Mutating a nanobody against a RelE/ParE family toxin

The target is a type II toxin-antitoxin system RelE/ParE family toxin from Actinospica: MPRHKDKETDEEQRRTYWIDWKPAAIDAATLLYREDKLGAQLVLTAVYELGDNPRPGNSANLGRGGLRRLLLGYYRVLYKVSEKNATVTVIMVAKAPHPQ

The starting nanobody, numbered sequentially along its chain: QVQLVESGGGLVQAGDSLTLSCAASGRTSSIKSAGWFRQHPGKEREFVASIFILFDFPYYADSVKGRFTISRDDVKNMVYLQMNSLKPEDTAVYYCAALTEDRMSRRSENYDYWGQGTQVTVSS

Backbone model:
């Protein structure tokens, strides 16, 4: 990884975030992939897009520390945004038993 | 150490198809994601496509979605980019890149290993 900072124009630079995964979230996504592959692909797509837009309209702030919840039909993604580290950390992936 | 070598670039006409190949060698089992970036003259590298290997999950830049397909062959340690319906604006140097951590990124500075690049030129 380069340590030298390239010149950037502040007003034109959009921030891009790492997508990091807690081990429990990897386990949950693996289980979802086995049981509901198309749903897992939908979730993975939406999670990947958080790297460009960590606070989309279908996401709600859940309180302090950058904790947020992404709603995708039956699927829920709990994640955290760290501005200091430019990182989105996926904490939990779940499928609701019934639509609400 | 991982080494990446691209091939398959060339000069084609608009509407043509082309397949790029990326041969991986070295500690290839350490690769967790593989992707393709491209660099237009005078511009920064831009994201084209990636695959998160654990879930066999491909993801594409909007500008290539529906036209390009990323795939891999684990036996041969190959990553491919099938490019269909090529346009002059697809003209660029194409780079294969790899990540060795379970992370996803569309930012070129976050990838650990890079190939030398292969030129694709699409004439009108």

All structures and outcomes here are computed predictions, and none has been tested by experiment.

What happens when the nanobody's CDR3 takes S105M and R106M together?

Result: The variant ranks worse than the starting design, which remains the parent, the best design so far. Ser105 lies against the target's Trp18 and hydrogen-bonds through its backbone to Tyr48, while Arg106 rests on that tyrosine and forms a salt bridge with the target's Asp52. With the methionines, no reliable binding pose emerges. Losing the charge pair may matter, but the two mutations cannot be judged separately.

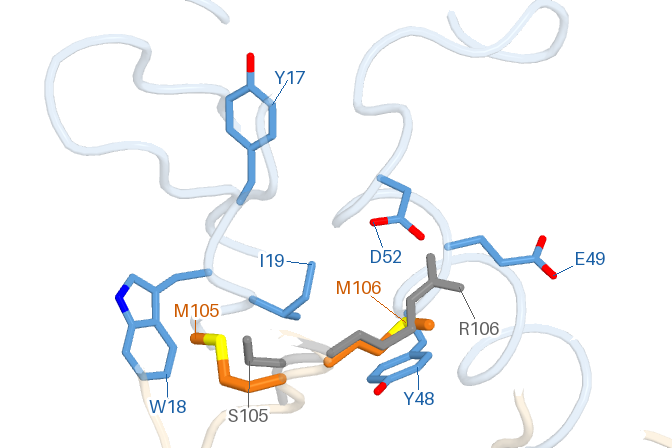
S105M and R106M laid onto the parent's pose near the target's Trp18, Tyr48 and Asp52, with old side chains gray, new ones orange and target residues blue. Only one of the repeated predictions is pictured each time, with dashes for its possible hydrogen bonds; a bond that most other predictions lack is treated as absent in the text.

How does the same loop respond to R106L with R107Y?

Result: The pair is computed to be unfavorable, and the parent stays. Leucine cannot replace the salt bridge to the target's Asp52, and tyrosine displaces an arginine that touches and hydrogen-bonds to Thr16 in a target loop. The variant's placement is uncertain. Both steps remove Arg106, suggesting that its charge is useful, though neither isolates it.

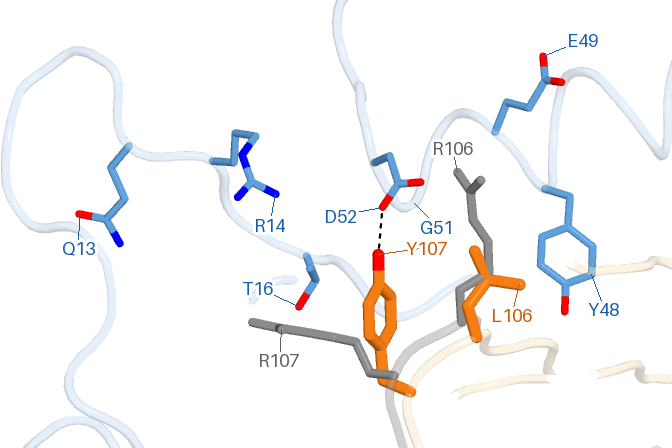
R106L and R107Y near the target's Thr16, Tyr48 and Asp52.

What does M104V, also in CDR3, do on its own?

Result: It ranks worse and is set aside. Met104 forms a backbone-to-backbone hydrogen bond with Ile19 in a target strand and nestles against the target's Ile19, Trp21 and Tyr48. The valine variant has no dependable pose, perhaps because this parent needs methionine's longer reach.

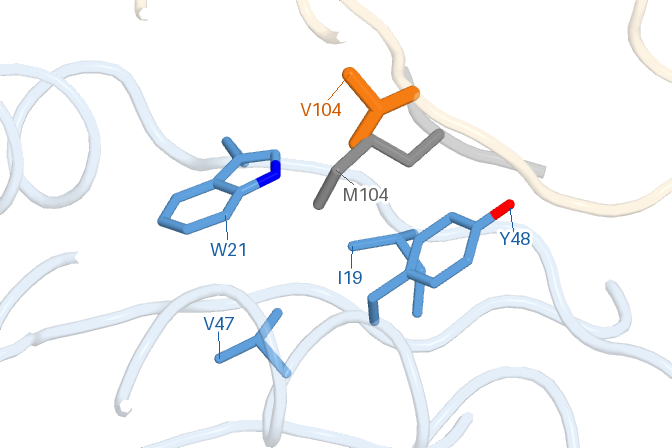
M104V laid onto the parent's pose beside the target's Ile19, Trp21 and Tyr48.

What follows from D102Y, an aromatic ring in place of a CDR3 acid?

Result: The design ranks far better and becomes the parent. Asp102 only grazes the target's Ile19 and Trp21. Tyr102 makes a backbone-to-backbone hydrogen bond with Trp21 and leans on Ile26 in a target helix. A ring suits this nonpolar surface more than a charge does, and it probably helps seat the loop's backbone against the strand.

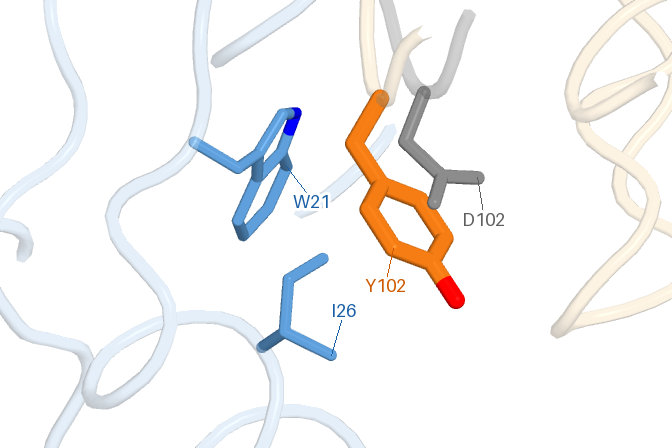
D102Y beside the target's Trp21 and Ile26.

Can asparagine serve at that position, as Y102N?

Result: The mutation is computed to be strongly unfavorable, so Tyr102 stays. Its contacts with the target's Trp21 and Ile26 give way to an uncertain pose. Asparagine resembles aspartate without the charge, so the earlier gain likely comes from adding the ring more than from removing the acid.

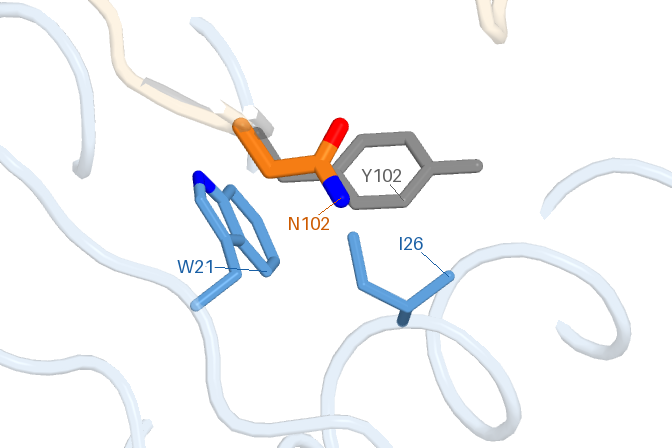
Y102N beside the target's Trp21 and Ile26.

Over in CDR2, what is the effect of F55V?

Result: This variant ranks far worse than the parent. Phe55 sits among the target's helical residues Ala29, Thr30, Tyr33 and Leu44, with a backbone hydrogen bond to Tyr33. With valine the nanobody cannot be placed reliably, plausibly because so small a group leaves that surface uncovered.

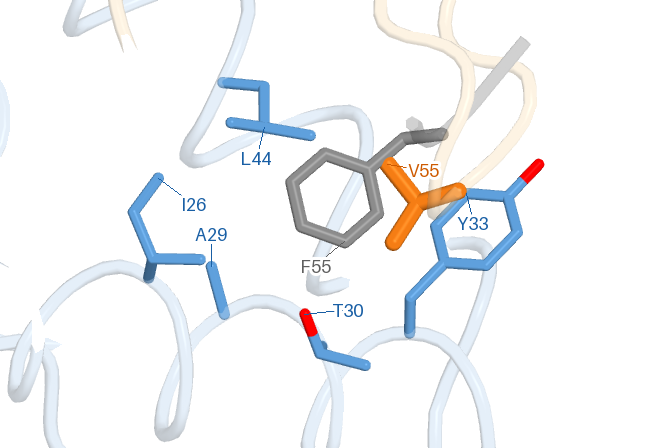
F55V near the target's Ala29, Thr30, Tyr33 and Leu44.

And the slightly larger isoleucine of F55I?

Result: It too ranks far worse, and Phe55 is kept. No settled arrangement replaces the ring's contacts with the target helices. Isoleucine is thoroughly hydrophobic, so the site seems to ask for a particular shape as well.

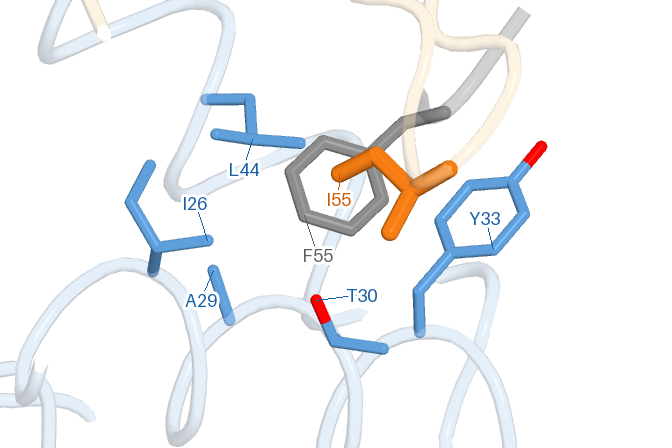
F55I near the target's Ala29, Thr30, Tyr33 and Leu44.

What if F52L in CDR2 is combined with R107S in CDR3?

Result: The combination is computed to be highly unfavorable and is dropped. In the parent, Phe52 touches the target's Ile26 and Arg107 lies against its Thr16. Both replacements are smaller, and the predicted pose becomes doubtful. Either mutation, or both, could be responsible.

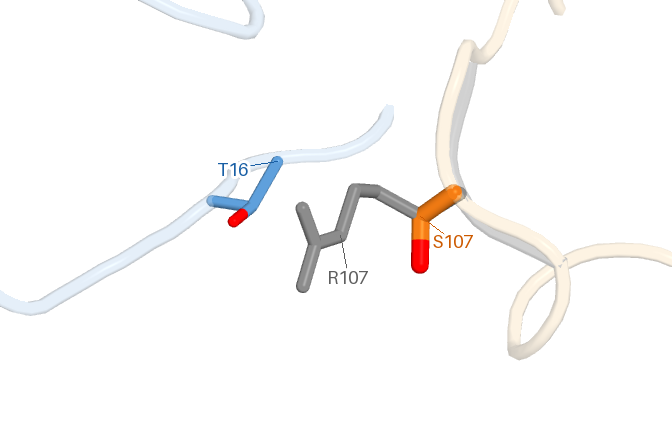
R107S laid onto the parent's pose beside the target's Thr16.

How does F55Y fare, keeping the ring and adding a hydroxyl?

Result: It ranks far worse, leaving the parent unchanged. Tyr55 meets the target's Ile26 and Thr30, but phenylalanine's contacts with Ala29, Tyr33 and Leu44 are gone, as is the backbone hydrogen bond. The hydroxyl may be too long or too polar for the original niche. Together with valine and isoleucine, this points to a close fit around a plain phenyl ring.

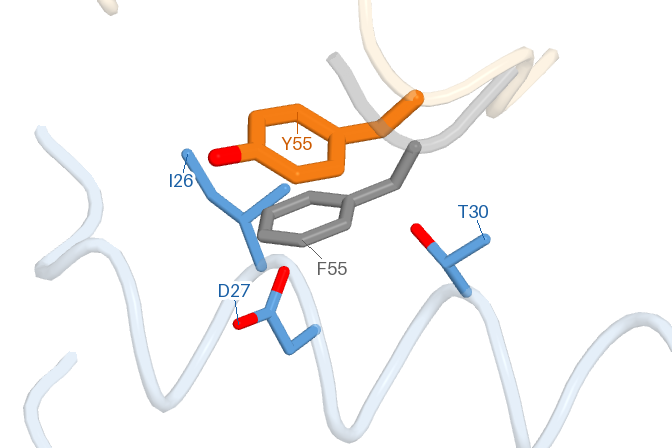
F55Y near the target's Ile26 and Thr30, with the old binder laid onto the new pose.

Back in CDR3, what comes of R103N with M104E?

Result: The pair ranks far worse and is not kept. Arg103 lies on the target's Trp18 and forms a salt bridge with Asp20, while Met104 sits among its Ile19, Trp21 and Tyr48. The variant finds no clear pose. Burying a glutamate among those nonpolar groups is probably costly, although the asparagine may contribute.

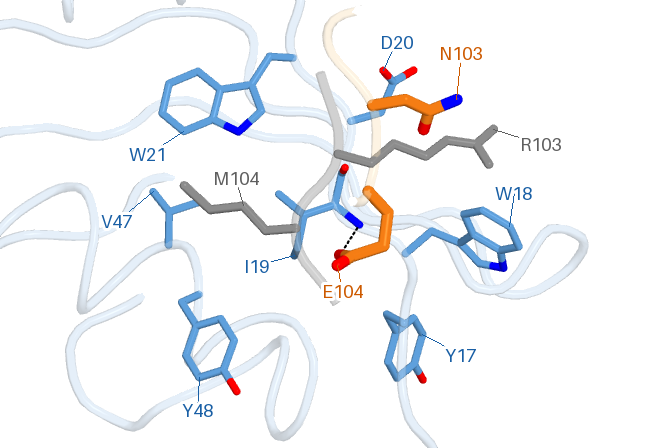
R103N and M104E near the target's Trp18, Ile19, Asp20, Trp21 and Tyr48.

What does F57K, a lysine for a CDR2 ring, change?

Result: The ranking is about the same, and the parent retains Phe57. That ring rests on Gln41, Leu44 and Thr45 of a target helix. Lys57 still lies along Leu44 and Thr45 and hydrogen-bonds to Gln41 and Thr45, while the nanobody's Phe52 gains contact with the target's Trp21. This partly polar patch appears to accept either a ring or a long chain with a polar tip.

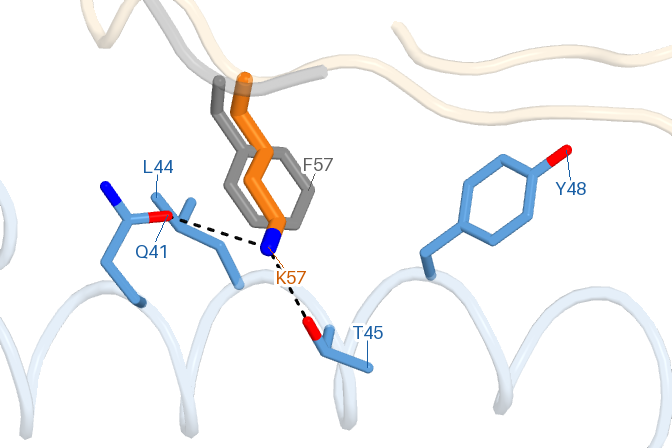
F57K beside the target's Gln41, Leu44 and Thr45.

What does M104V do in a parent that now carries Tyr102?

Result: This time it ranks better, and the variant becomes the parent. Val104 keeps the backbone hydrogen bond to the target's Ile19 and the contacts with Ile19 and Tyr48. It no longer reaches the target's Trp21, which the nanobody's Phe52 now touches. Only D102Y separates this step from the earlier one, so the mutation's value depends on its surroundings. Possibly, once Tyr102 secures the loop, methionine's reach is dispensable and valine's preference for a strand conformation pays off.

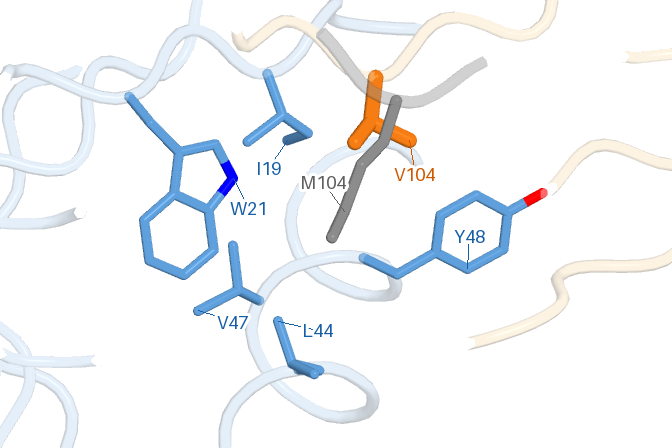
M104V beside the target's Ile19, Trp21 and Tyr48.

How does the loop take a proline, in R107P?

Result: The mutation is computed to be very unfavorable and is discarded. Arg107 only brushes the target's Thr16 in this parent, yet proline leaves the pose unresolved. So slight a contact does not explain the drop. Proline restricts the backbone and lacks an amide hydrogen, which may distort CDR3.

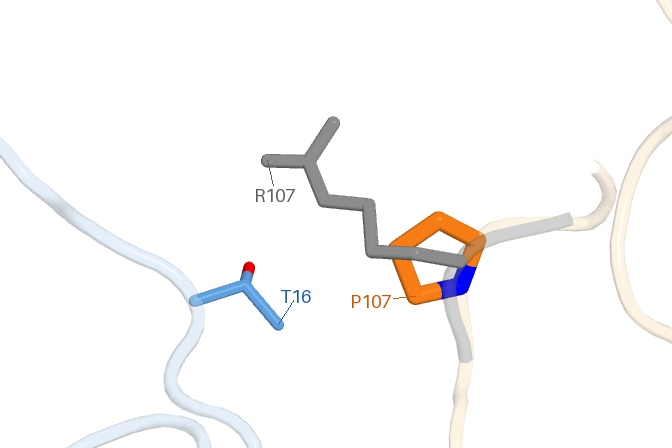
R107P near the target's Thr16.

What happens when R103I and R107N replace two CDR3 arginines?

Result: The design ranks better, and both mutations pass into the new parent. By now Arg103 merely skims the target's Ile19 and Asp20, whereas Ile103 settles against its Trp18. Asn107 gives up the faint touch on the target's Thr16 and has no lasting contact. A hydrophobic side chain on the tryptophan is a plausible source of the gain, but neither mutation is tested alone.

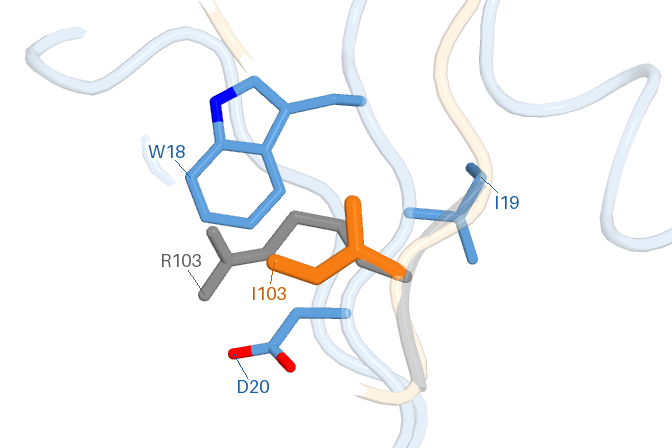
R103I beside the target's Trp18, Ile19 and Asp20.

What about F52V in CDR2?

Result: It ranks far worse, so Phe52 stays. The ring now bridges the target's Trp21, Ile26 and Leu44, joining strand and helices. The valine variant lacks a trustworthy pose, presumably because the short side chain cannot span that hydrophobic cluster.

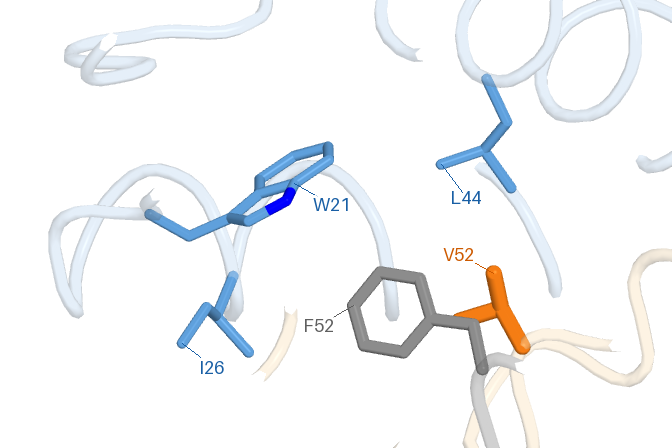
F52V near the target's Trp21, Ile26 and Leu44.

How do F55L and V104Y behave together?

Result: They are computed to be strongly unfavorable, and the parent stands. Leucine removes the ring beside the target's Ala29, Thr30, Tyr33 and Leu44, and tyrosine puts a bulky group where Val104 fits against its Ile19 and Tyr48. The complex is not reliably placed. The outcome agrees with the other replacements of Phe55, though crowding at 104 could also contribute.

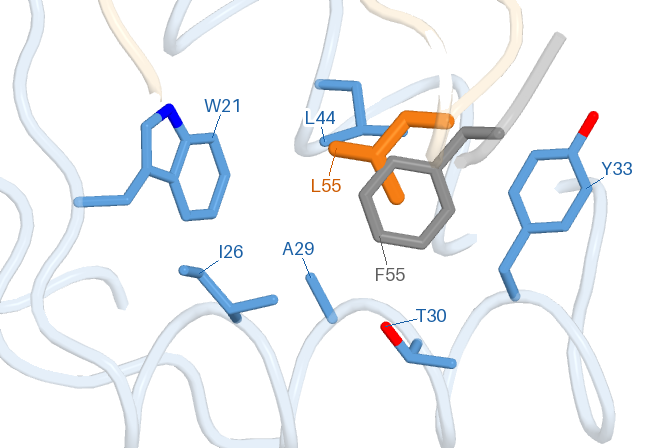
F55L near the target's Ala29, Thr30, Tyr33 and Leu44.

What does a larger ring bring, in F52W?

Result: The variant ranks far worse and is not adopted. Trp52 touches the target's Trp21, Ile26 and Leu44, just as Phe52 does, so the contacts do not account for the loss. Since valine also fares badly, the space may be sized for phenylalanine.

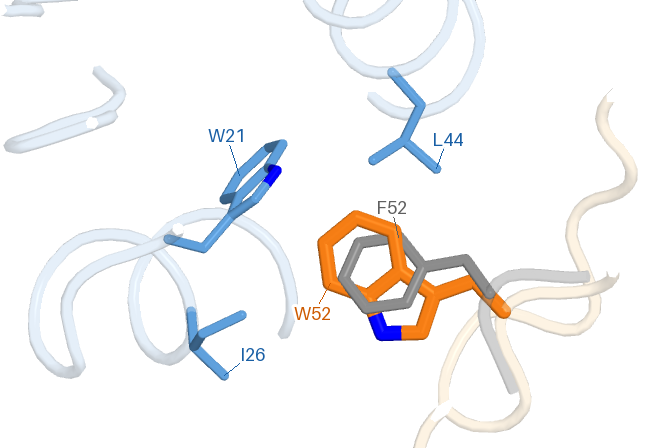
F52W beside the target's Trp21, Ile26 and Leu44.

The best design overall carries D102Y, R103I, M104V and R107N. It ranks far better than the start, and its interface is predicted with confidence: QVQLVESGGGLVQAGDSLTLSCAASGRTSSIKSAGWFRQHPGKEREFVASIFILFDFPYYADSVKGRFTISRDDVKNMVYLQMNSLKPEDTAVYYCAALTEYIVSRNSENYDYWGQGTQVTVSS

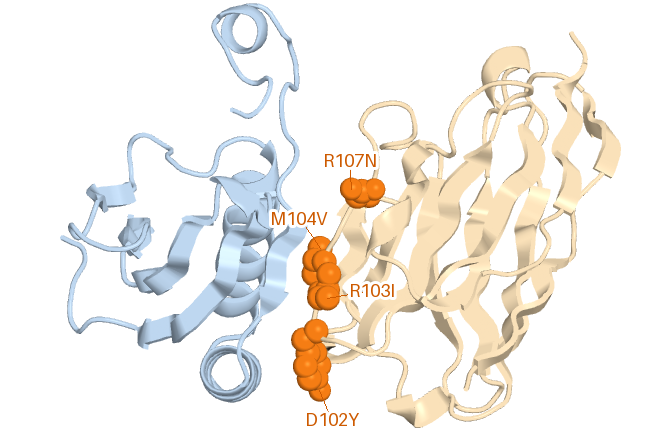
The whole final complex, with the target pale blue, the nanobody pale orange and the side chains that differ from the start as orange spheres.

What, then, does this target want from a binder? Along its strand, the predictions favor CDR3 backbone hydrogen bonds to Ile19 and Trp21, supported by largely nonpolar side chains. The nanobody's Tyr102 reaches the target's Ile26, Ile103 covers Trp18 together with Asn110, and Val104, favored once Tyr102 is present, fits against Ile19 and Tyr48. The nanobody's Arg106 supplies a salt bridge to Asp52 and joins its Tyr59 in contacting the target's Tyr48.

From CDR2, the predictions favor phenylalanine at 52, against the target's Trp21, Ile26 and Leu44, and at 55, against Ala29, Thr30, Tyr33 and Leu44. Position 57 accepts phenylalanine or lysine, and 107 needs no steady target contact. The predictions argue against smaller or larger side chains at 52 and 55, small polar ones at 102 and proline at 107. Less certainly, because these mutations come only in pairs, they disfavor glutamate or tyrosine at 104 and the loss of Arg106.